Tuning a nanobody against a bacterial response regulatory domain

The target is a bacterial response regulatory domain-containing protein.

Target sequence: MHQCQPFIIDRVTTILHIEDNRANQVLVERVLTAEGYHITHADDGESGIQAAISGKPDLILIDMGLPDIDGQTVVTHLKQIPNLQTVPMVAITAWPAEKALETAKRYGLSGCILKPIDVKSFPIQIAKYVEPGR

Starting nanobody, numbered sequentially along the chain: QVQLVESGGGMVQPGGSLRLSCAASGFTFSDHFMSWVRRAPGKGPEWVSVIDDDGDLTSYADSVEGRFTISRDNAKNTLYLQMNSLKPEDTALYYCARSYDEDGGGYKYWGQGTQVTVSS

Predicted complex (target, then binder):
């Protein structure tokens, strides 16, 4: 195992997952950590907004069925914050694909991911949102 | 009066590629989300992909994610499905469908379909 000594260390892509369900948090973390991402979780909309502000993640995954406020309210708040306006925001939902896509368009999301999360397709979907210019 | 006509199906070997087209007429194509739906032998319809009205947002079924690409050309009133890395389980009749309509229903307008067969 070599230790490179350039003064600059490559930045790890950080993904904030706003999700109240522990099993979904564990699943998402395991799948994305295996791809080399750093995952942070927030258990509800209010803590998710605070975590996004303090952490300034590279991608925000928002479960649309949060216990305190709905996911579209979370998106609306986050988009008013100047430092987060360029951060892609993606809905995770059990809604039918057409409703999910319509909601993403209406609220200015970068896209949507449908539940149940599939371990093979999920990393492919995530890569599309975090890769530059792709 | 609404017409959707699919084309581009055929027989290919596993790993091959096909590009499906859907010519739309009788409505303002650029105002509507569009979908691909397929029906494999002995199976019910399976949603494949959806694209929004300007082509900005897309979604795919897990089984085709990373292999299929939906797109549209609103100047030509045409919907496309690029299918790569085809597998035998992709064998199906593929339909172009209008995702939303004035009646608030999902897929009221469908083409006749184009057959895709993937076999060695």
């Amino acid at each position: 195992m070599h230790q490179c000594q350039p003064f600059i260390i490559d930045r790890v892509t950080t993904i904030l997952h706003i999700e109240d369900n522990r099993a979904n948090q564990v699943l998402v973390e395991r799948v994305l950590t295996a791809e080399g991402y750093h995952i942070t979780h927030a258990d509800d909309g209010e803590s998710g907004i605070q975590a996004a502000i303090s952490g300034k993640p590279d991608l925000i995954l928002i479960d649309m069925g949060l216990p305190d406020i709905d996911g579209q309210t979370v998106v609306t708040h986050l988009k008013q914050i100047p430092n987060l306006q360029t951060v892609p925001m993606v809905a995770i939902t059990a809604w039918p694909a057409e409703k999910a896509l319509e909601t993403a368009k209406r609220y200015g999301l970068s896209g949507c991911i449908l539940k149940p999360i599939d371990v093979k397709s999920f990393p492919i979907q995530i890569a599309k949102y975090v890769e530059p210019g792709r | 009066q609404v017409q959707l006509v699919e084309s581009g199906g055929g027989m290919v070997q596993p790993g091959g590629s096909l590009r499906l087209s859907c010519a739309a007429s009788g409505f303002t194509f650029s105002d509507h989300f569009m979908s691909w739906v397929r029906r494999a032998p002995g199976k019910g319809p399976e949603w494949v992909s959806v694209i929004d009205d300007d082509g900005d947002l897309t979604s795919y079924a897990d089984s085709v994610e990373g292999r299929f690409t939906i797109s549209r050309d609103n100047a030509k009133n045409t919907l496309y499905l690029q299918m790569n890395s085809l597998k035998p389980e992709d064998t199906a009749l593929y339909y172009c469908a209008r995702s939303y309509d004035e009646d608030g229903g999902g897929y009221k307008y469908w083409g006749q379909g184009t057959q895709v067969t993937v076999s060695s």

Every structure and every effect on binding described here comes from computation, not from experiment.

The first design puts aspartate in place of Ser59 in the binder's CDR2 and phenylalanine in place of Tyr100 in CDR3. Ser59 only grazes target Leu101, Cys112 and Leu114, while Tyr100 rests against target Glu98. With these mutations, the predicted hold loosens greatly relative to the starting nanobody, our baseline. No reliable pose emerges, and we cannot separate the added charge from the lost hydroxyl.

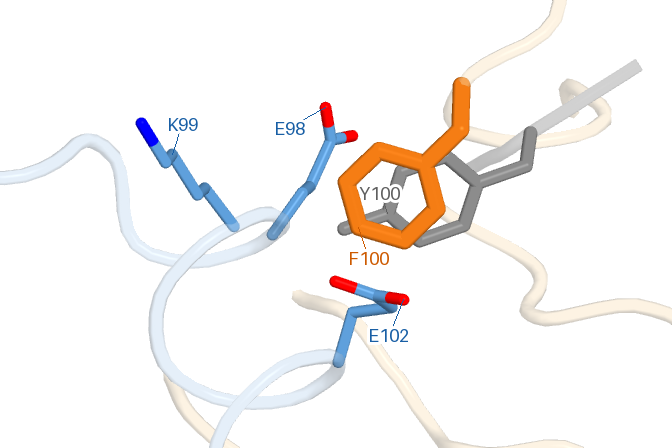
Phenylalanine in place of Tyr100 near target Glu98, Lys99 and Glu102, with the old side chain gray, the new one orange and target residues blue. In every panel, a dashed line is a polar contact in that particular model; the description keeps to bonds found in a majority of the models.

Next comes leucine in place of Val50, a CDR2 residue lying against target Leu101. In this variant, the modelled hold is much weaker. Its placement is uncertain, but since leucine is also hydrophobic, size or shape is the likely problem.

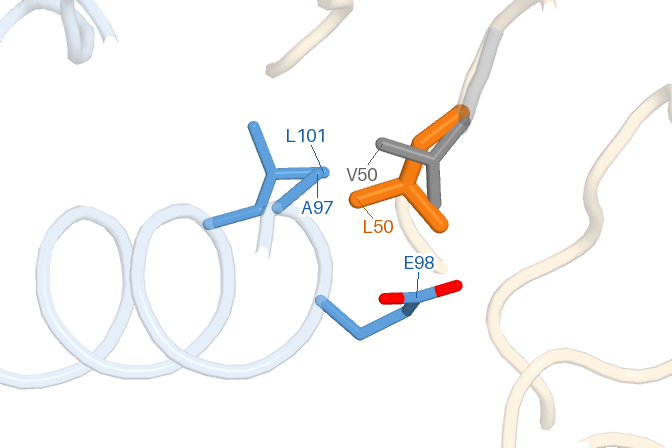
Leucine in place of Val50, overlaid on the baseline pose beside target Ala97, Glu98 and Leu101.

The third design has valine in place of Leu57 and arginine in place of Tyr100. Leu57, in CDR2, covers target Leu101, Ala104 and Lys105, and Tyr100 meets target Glu98. Grafting the pair onto the baseline sharply loosens its predicted grip and leaves no trustworthy pose. Valine may fall short of the target helix, though either mutation could be responsible.

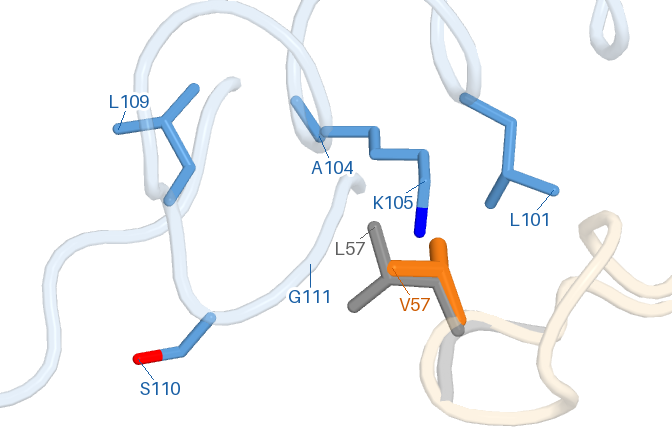
Valine in place of Leu57, laid onto the baseline pose near target Leu101, Ala104 and Lys105.

Now consider tryptophan in place of Ile51 in CDR2, with histidine in place of Ser99 in CDR3. Ile51 hardly reaches target Leu101, whereas Ser99 sits against target Glu98. The prediction is greatly reduced binding, with no dependable structure. Both replacements are larger, so either might cause crowding.

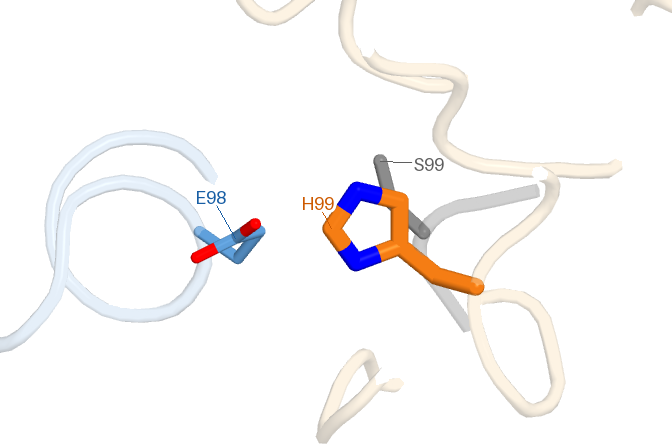
Histidine in place of Ser99, superimposed on the baseline pose beside target Glu98.

Another design uses asparagine in place of Ser99 and lysine in place of Tyr107. Both original CDR3 residues contact target Glu98, and Tyr107 hydrogen-bonds to it. This variant is dropped, as it is predicted to bind far worse. Its contacts cannot be read, but a positive charge apparently does not make up for removing the tyrosine, enlarging residue 99, or both.

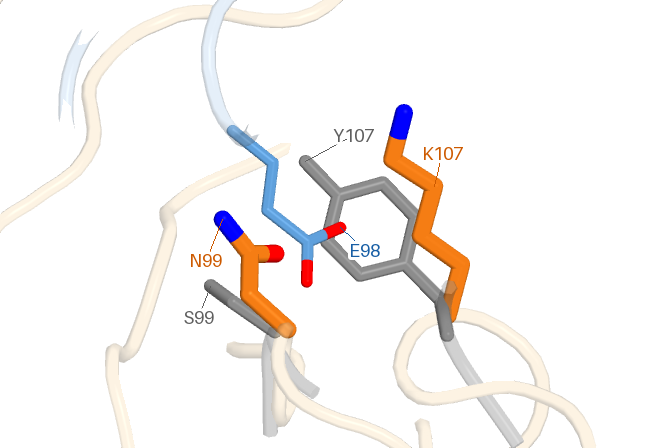
Asparagine in place of Ser99 and lysine in place of Tyr107, with target Glu98.

Take tyrosine in place of Asp54, a CDR2 residue that forms a salt bridge with target Lys105. Computed binding worsens greatly, and the model cannot place the binder with confidence. A neutral ring cannot supply that salt bridge, which suggests the charge matters even with binder Asp52 and Asp53 still present.

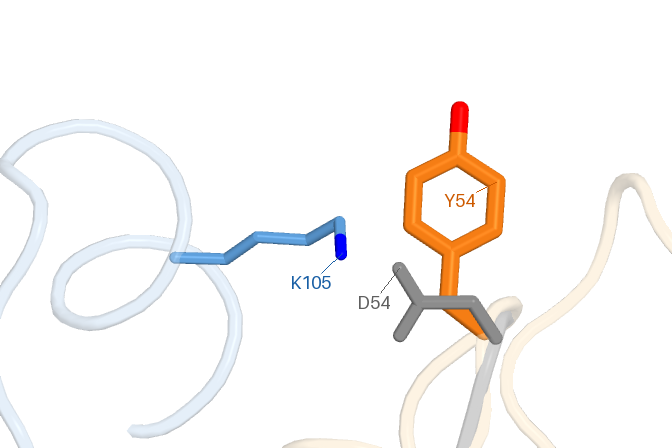
Tyrosine in place of Asp54, overlaid on the baseline pose beside target Lys105.

In CDR1, phenylalanine goes in place of Ser35, which just brushes target Glu98. With this mutation, the predicted hold loosens severely. No clear pose results, but position 35 may have little room for a ring.

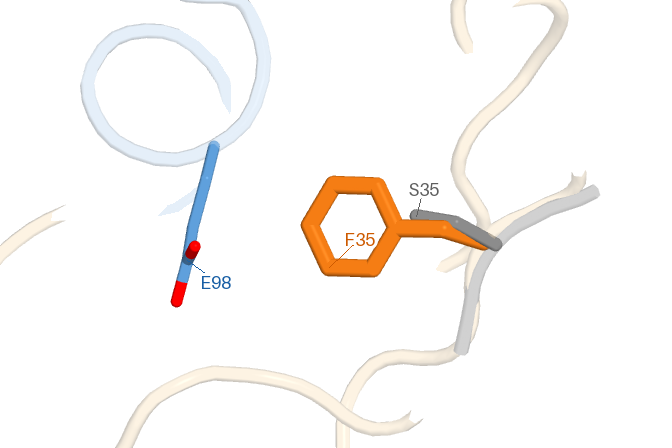
Phenylalanine in place of Ser35, near target Glu98.

The next design has tyrosine in place of Val50, the binder's neighbour to target Leu101. In this variant, the expected hold is far weaker and the pose uncertain. Leucine and tyrosine differ in polarity but both exceed valine in size, pointing to a snug site.

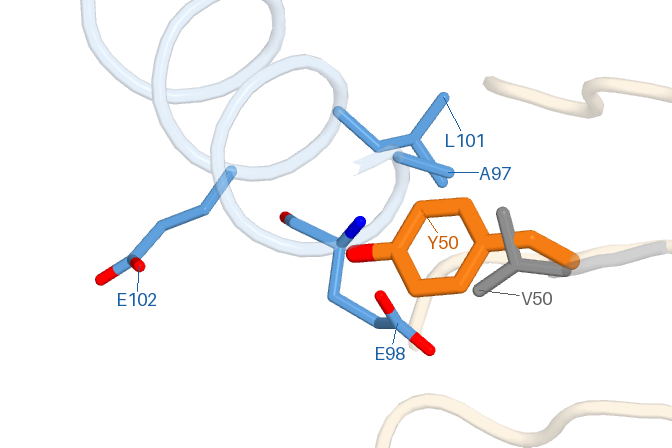
Tyrosine in place of Val50, laid onto the baseline pose with target Ala97, Glu98, Leu101 and Glu102.

Isoleucine in place of Phe33 changes a CDR1 residue that lies across target Leu101, Glu102 and Lys105. Grafting it onto the baseline greatly loosens the modelled grip. There is no reliable structure to inspect, but a flat ring plausibly covers this helix face better than a branched chain.

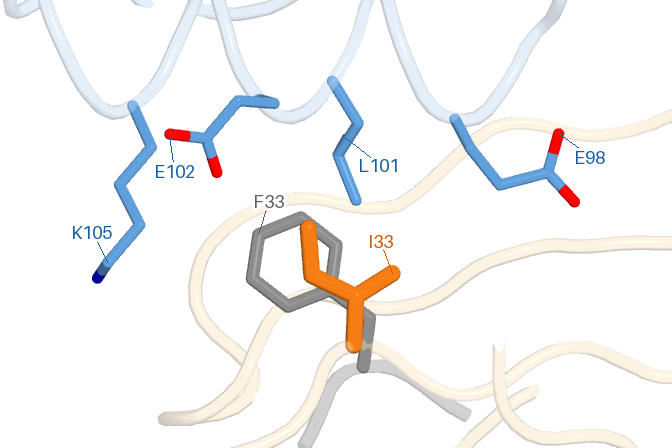
Isoleucine in place of Phe33, facing target Glu98, Leu101, Glu102 and Lys105.

Tyrosine in place of Ser35 comes together with alanine in place of Ser59. Both serines make only glancing contact, Ser35 with target Glu98 and Ser59 with target Leu101, Cys112 and Leu114. The prediction is a large loss of binding, without a credible pose. Crowding at position 35 would agree with the phenylalanine result, although the alanine may contribute.

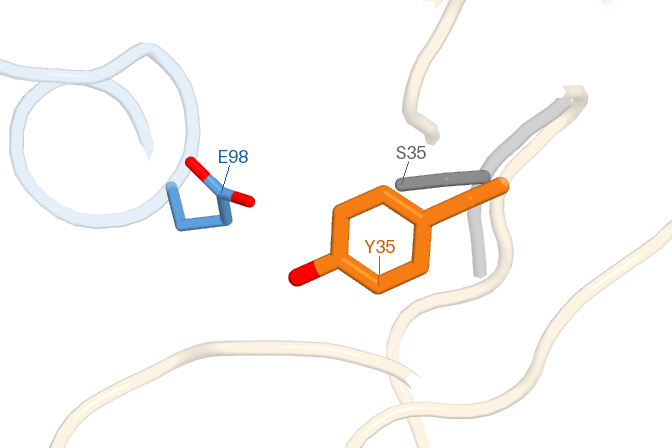
Tyrosine in place of Ser35, near target Glu98.

Next are tryptophan in place of Asp52 and asparagine in place of Tyr100. Asp52, in CDR2, lies against target Lys105 and pairs with its charge, while Tyr100 leans on target Glu98. This variant is set aside, with much poorer predicted binding and no settled pose. The lost salt bridge, the added bulk and the missing tyrosine ring are all possible causes.

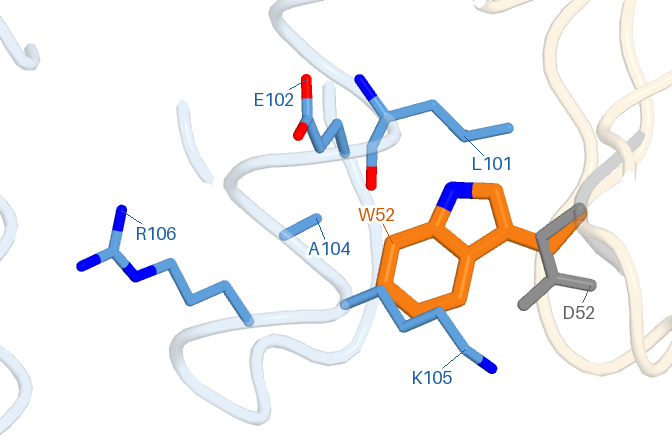
Tryptophan in place of Asp52, superimposed on the baseline pose near target Leu101, Glu102, Lys105 and Arg106.

Aspartate in place of Phe33 is now paired with tyrosine in place of Asp54. Phe33 spans target Leu101, Glu102 and Lys105, and Asp54 forms a salt bridge to that lysine. Predicted binding worsens greatly, and the contacts are unresolved. Each position has already proved sensitive alone, so ring and charge seem unable to trade places.

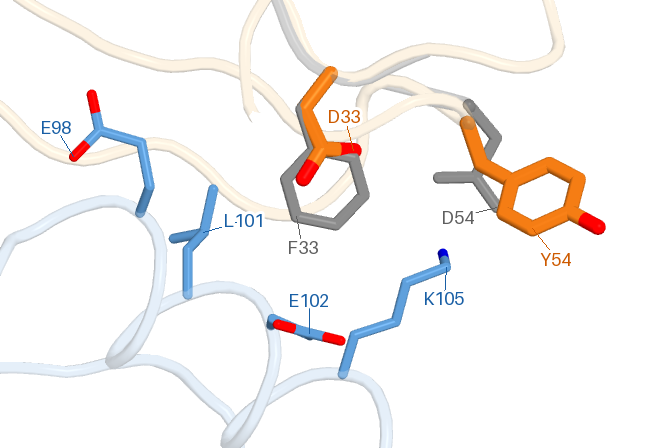
Aspartate in place of Phe33 and tyrosine in place of Asp54, overlaid on the baseline pose with target Glu98, Leu101, Glu102 and Lys105.

Still on the starting sequence, isoleucine goes in place of Thr58, a CDR2 residue that skims target Leu101. With this mutation, the computed hold loosens, though less than in the preceding designs. Isoleucine makes the same faint contact, so the contacts do not explain the loss.

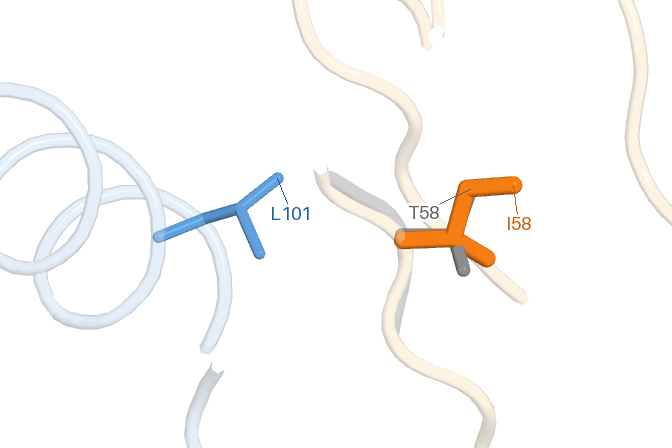
Isoleucine in place of Thr58, near target Leu101.

Now take glycine in place of Ser99 and glutamate in place of Tyr100, where both original residues press against target Glu98. In this variant, the predicted hold is far stronger, and it becomes the baseline. Both new residues scarcely reach target Glu98, and binder Tyr107 loses its hydrogen bond to it, so the contacts do not account for the gain. Glycine might relieve crowding or let the loop bend more easily, but this design alone cannot assign credit.

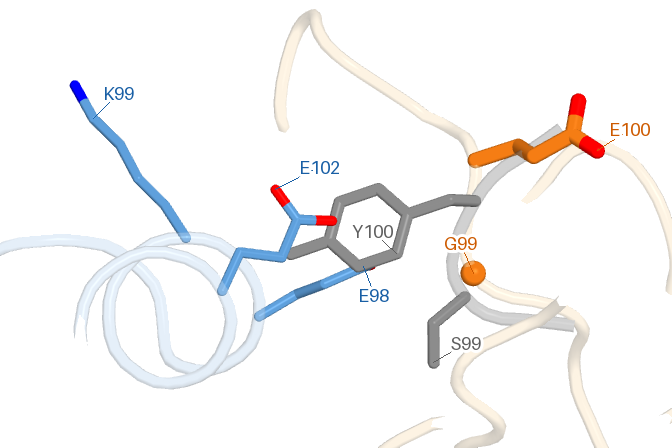
Glycine in place of Ser99 and glutamate in place of Tyr100, with target Glu98, Lys99 and Glu102.

Keeping Gly99, the next design puts tyrosine in place of Glu100, which only grazes target Glu98. Grafting it onto the baseline improves the predicted grip, and the mutation is kept. Tyr100 rests against target Pro96 and Glu98, and the binder's own Glu102 gains contact with that proline. The ring probably offers better packing while removing a negative charge near target Glu98.

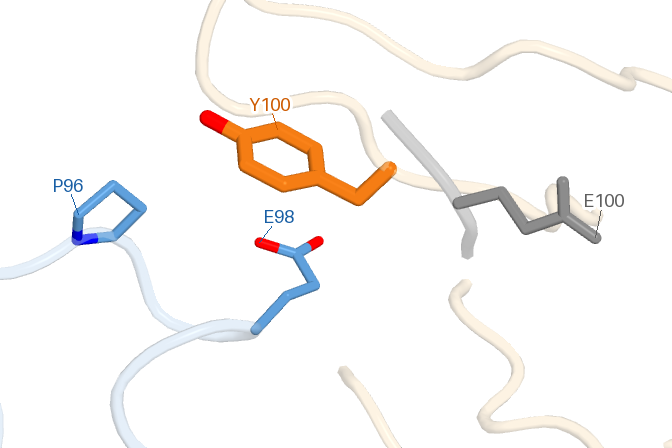
Tyrosine in place of Glu100, beside target Pro96 and Glu98.

This design is the best overall: QVQLVESGGGMVQPGGSLRLSCAASGFTFSDHFMSWVRRAPGKGPEWVSVIDDDGDLTSYADSVEGRFTISRDNAKNTLYLQMNSLKPEDTALYYCARGYDEDGGGYKYWGQGTQVTVSS

It differs from the start only by glycine in place of Ser99, which isolates that mutation as the source of a large predicted gain. In its confidently modelled interface, binder Tyr107 again hydrogen-bonds to target Glu98, now joined by binder Ser35, and binder Glu102 forms a salt bridge with target Lys99. Removing one small side chain may let its neighbours settle closer to the target.

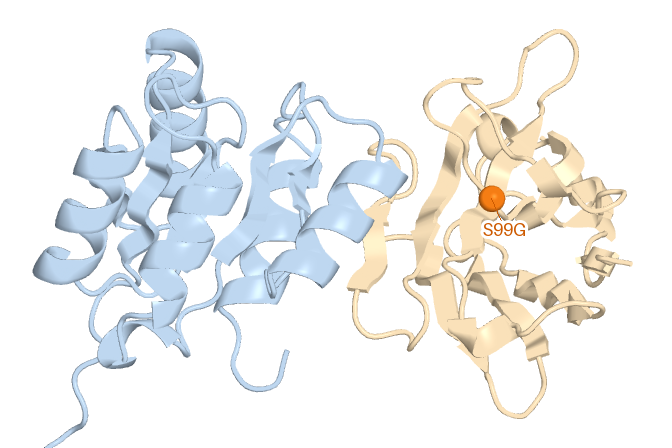
The whole final complex, with the target pale blue, the binder pale orange and the changed position, Gly99, marked by orange spheres.

The predictions favor a binder that covers target Leu101 with closely fitted hydrophobic side chains: a ring at position 33, valine at 50 and, less certainly, leucine at 57. Binder aspartates at 52, 53 and 54 complement target Lys105. Around target Pro96 and Glu98, the favored binder has glycine at 99, a small serine at 35 and tyrosines at 100 and 107. Its framework adds contacts that these designs leave untested: Trp47 with target Ala97 and Leu114, Asp62 with target Ser121, and Glu65 with target Gln125 and Lys128. The predictions argue against adding bulk at 35, 50 and probably 99, giving up the ring at 33, or replacing the acids that face target Lys105 with large aromatic residues.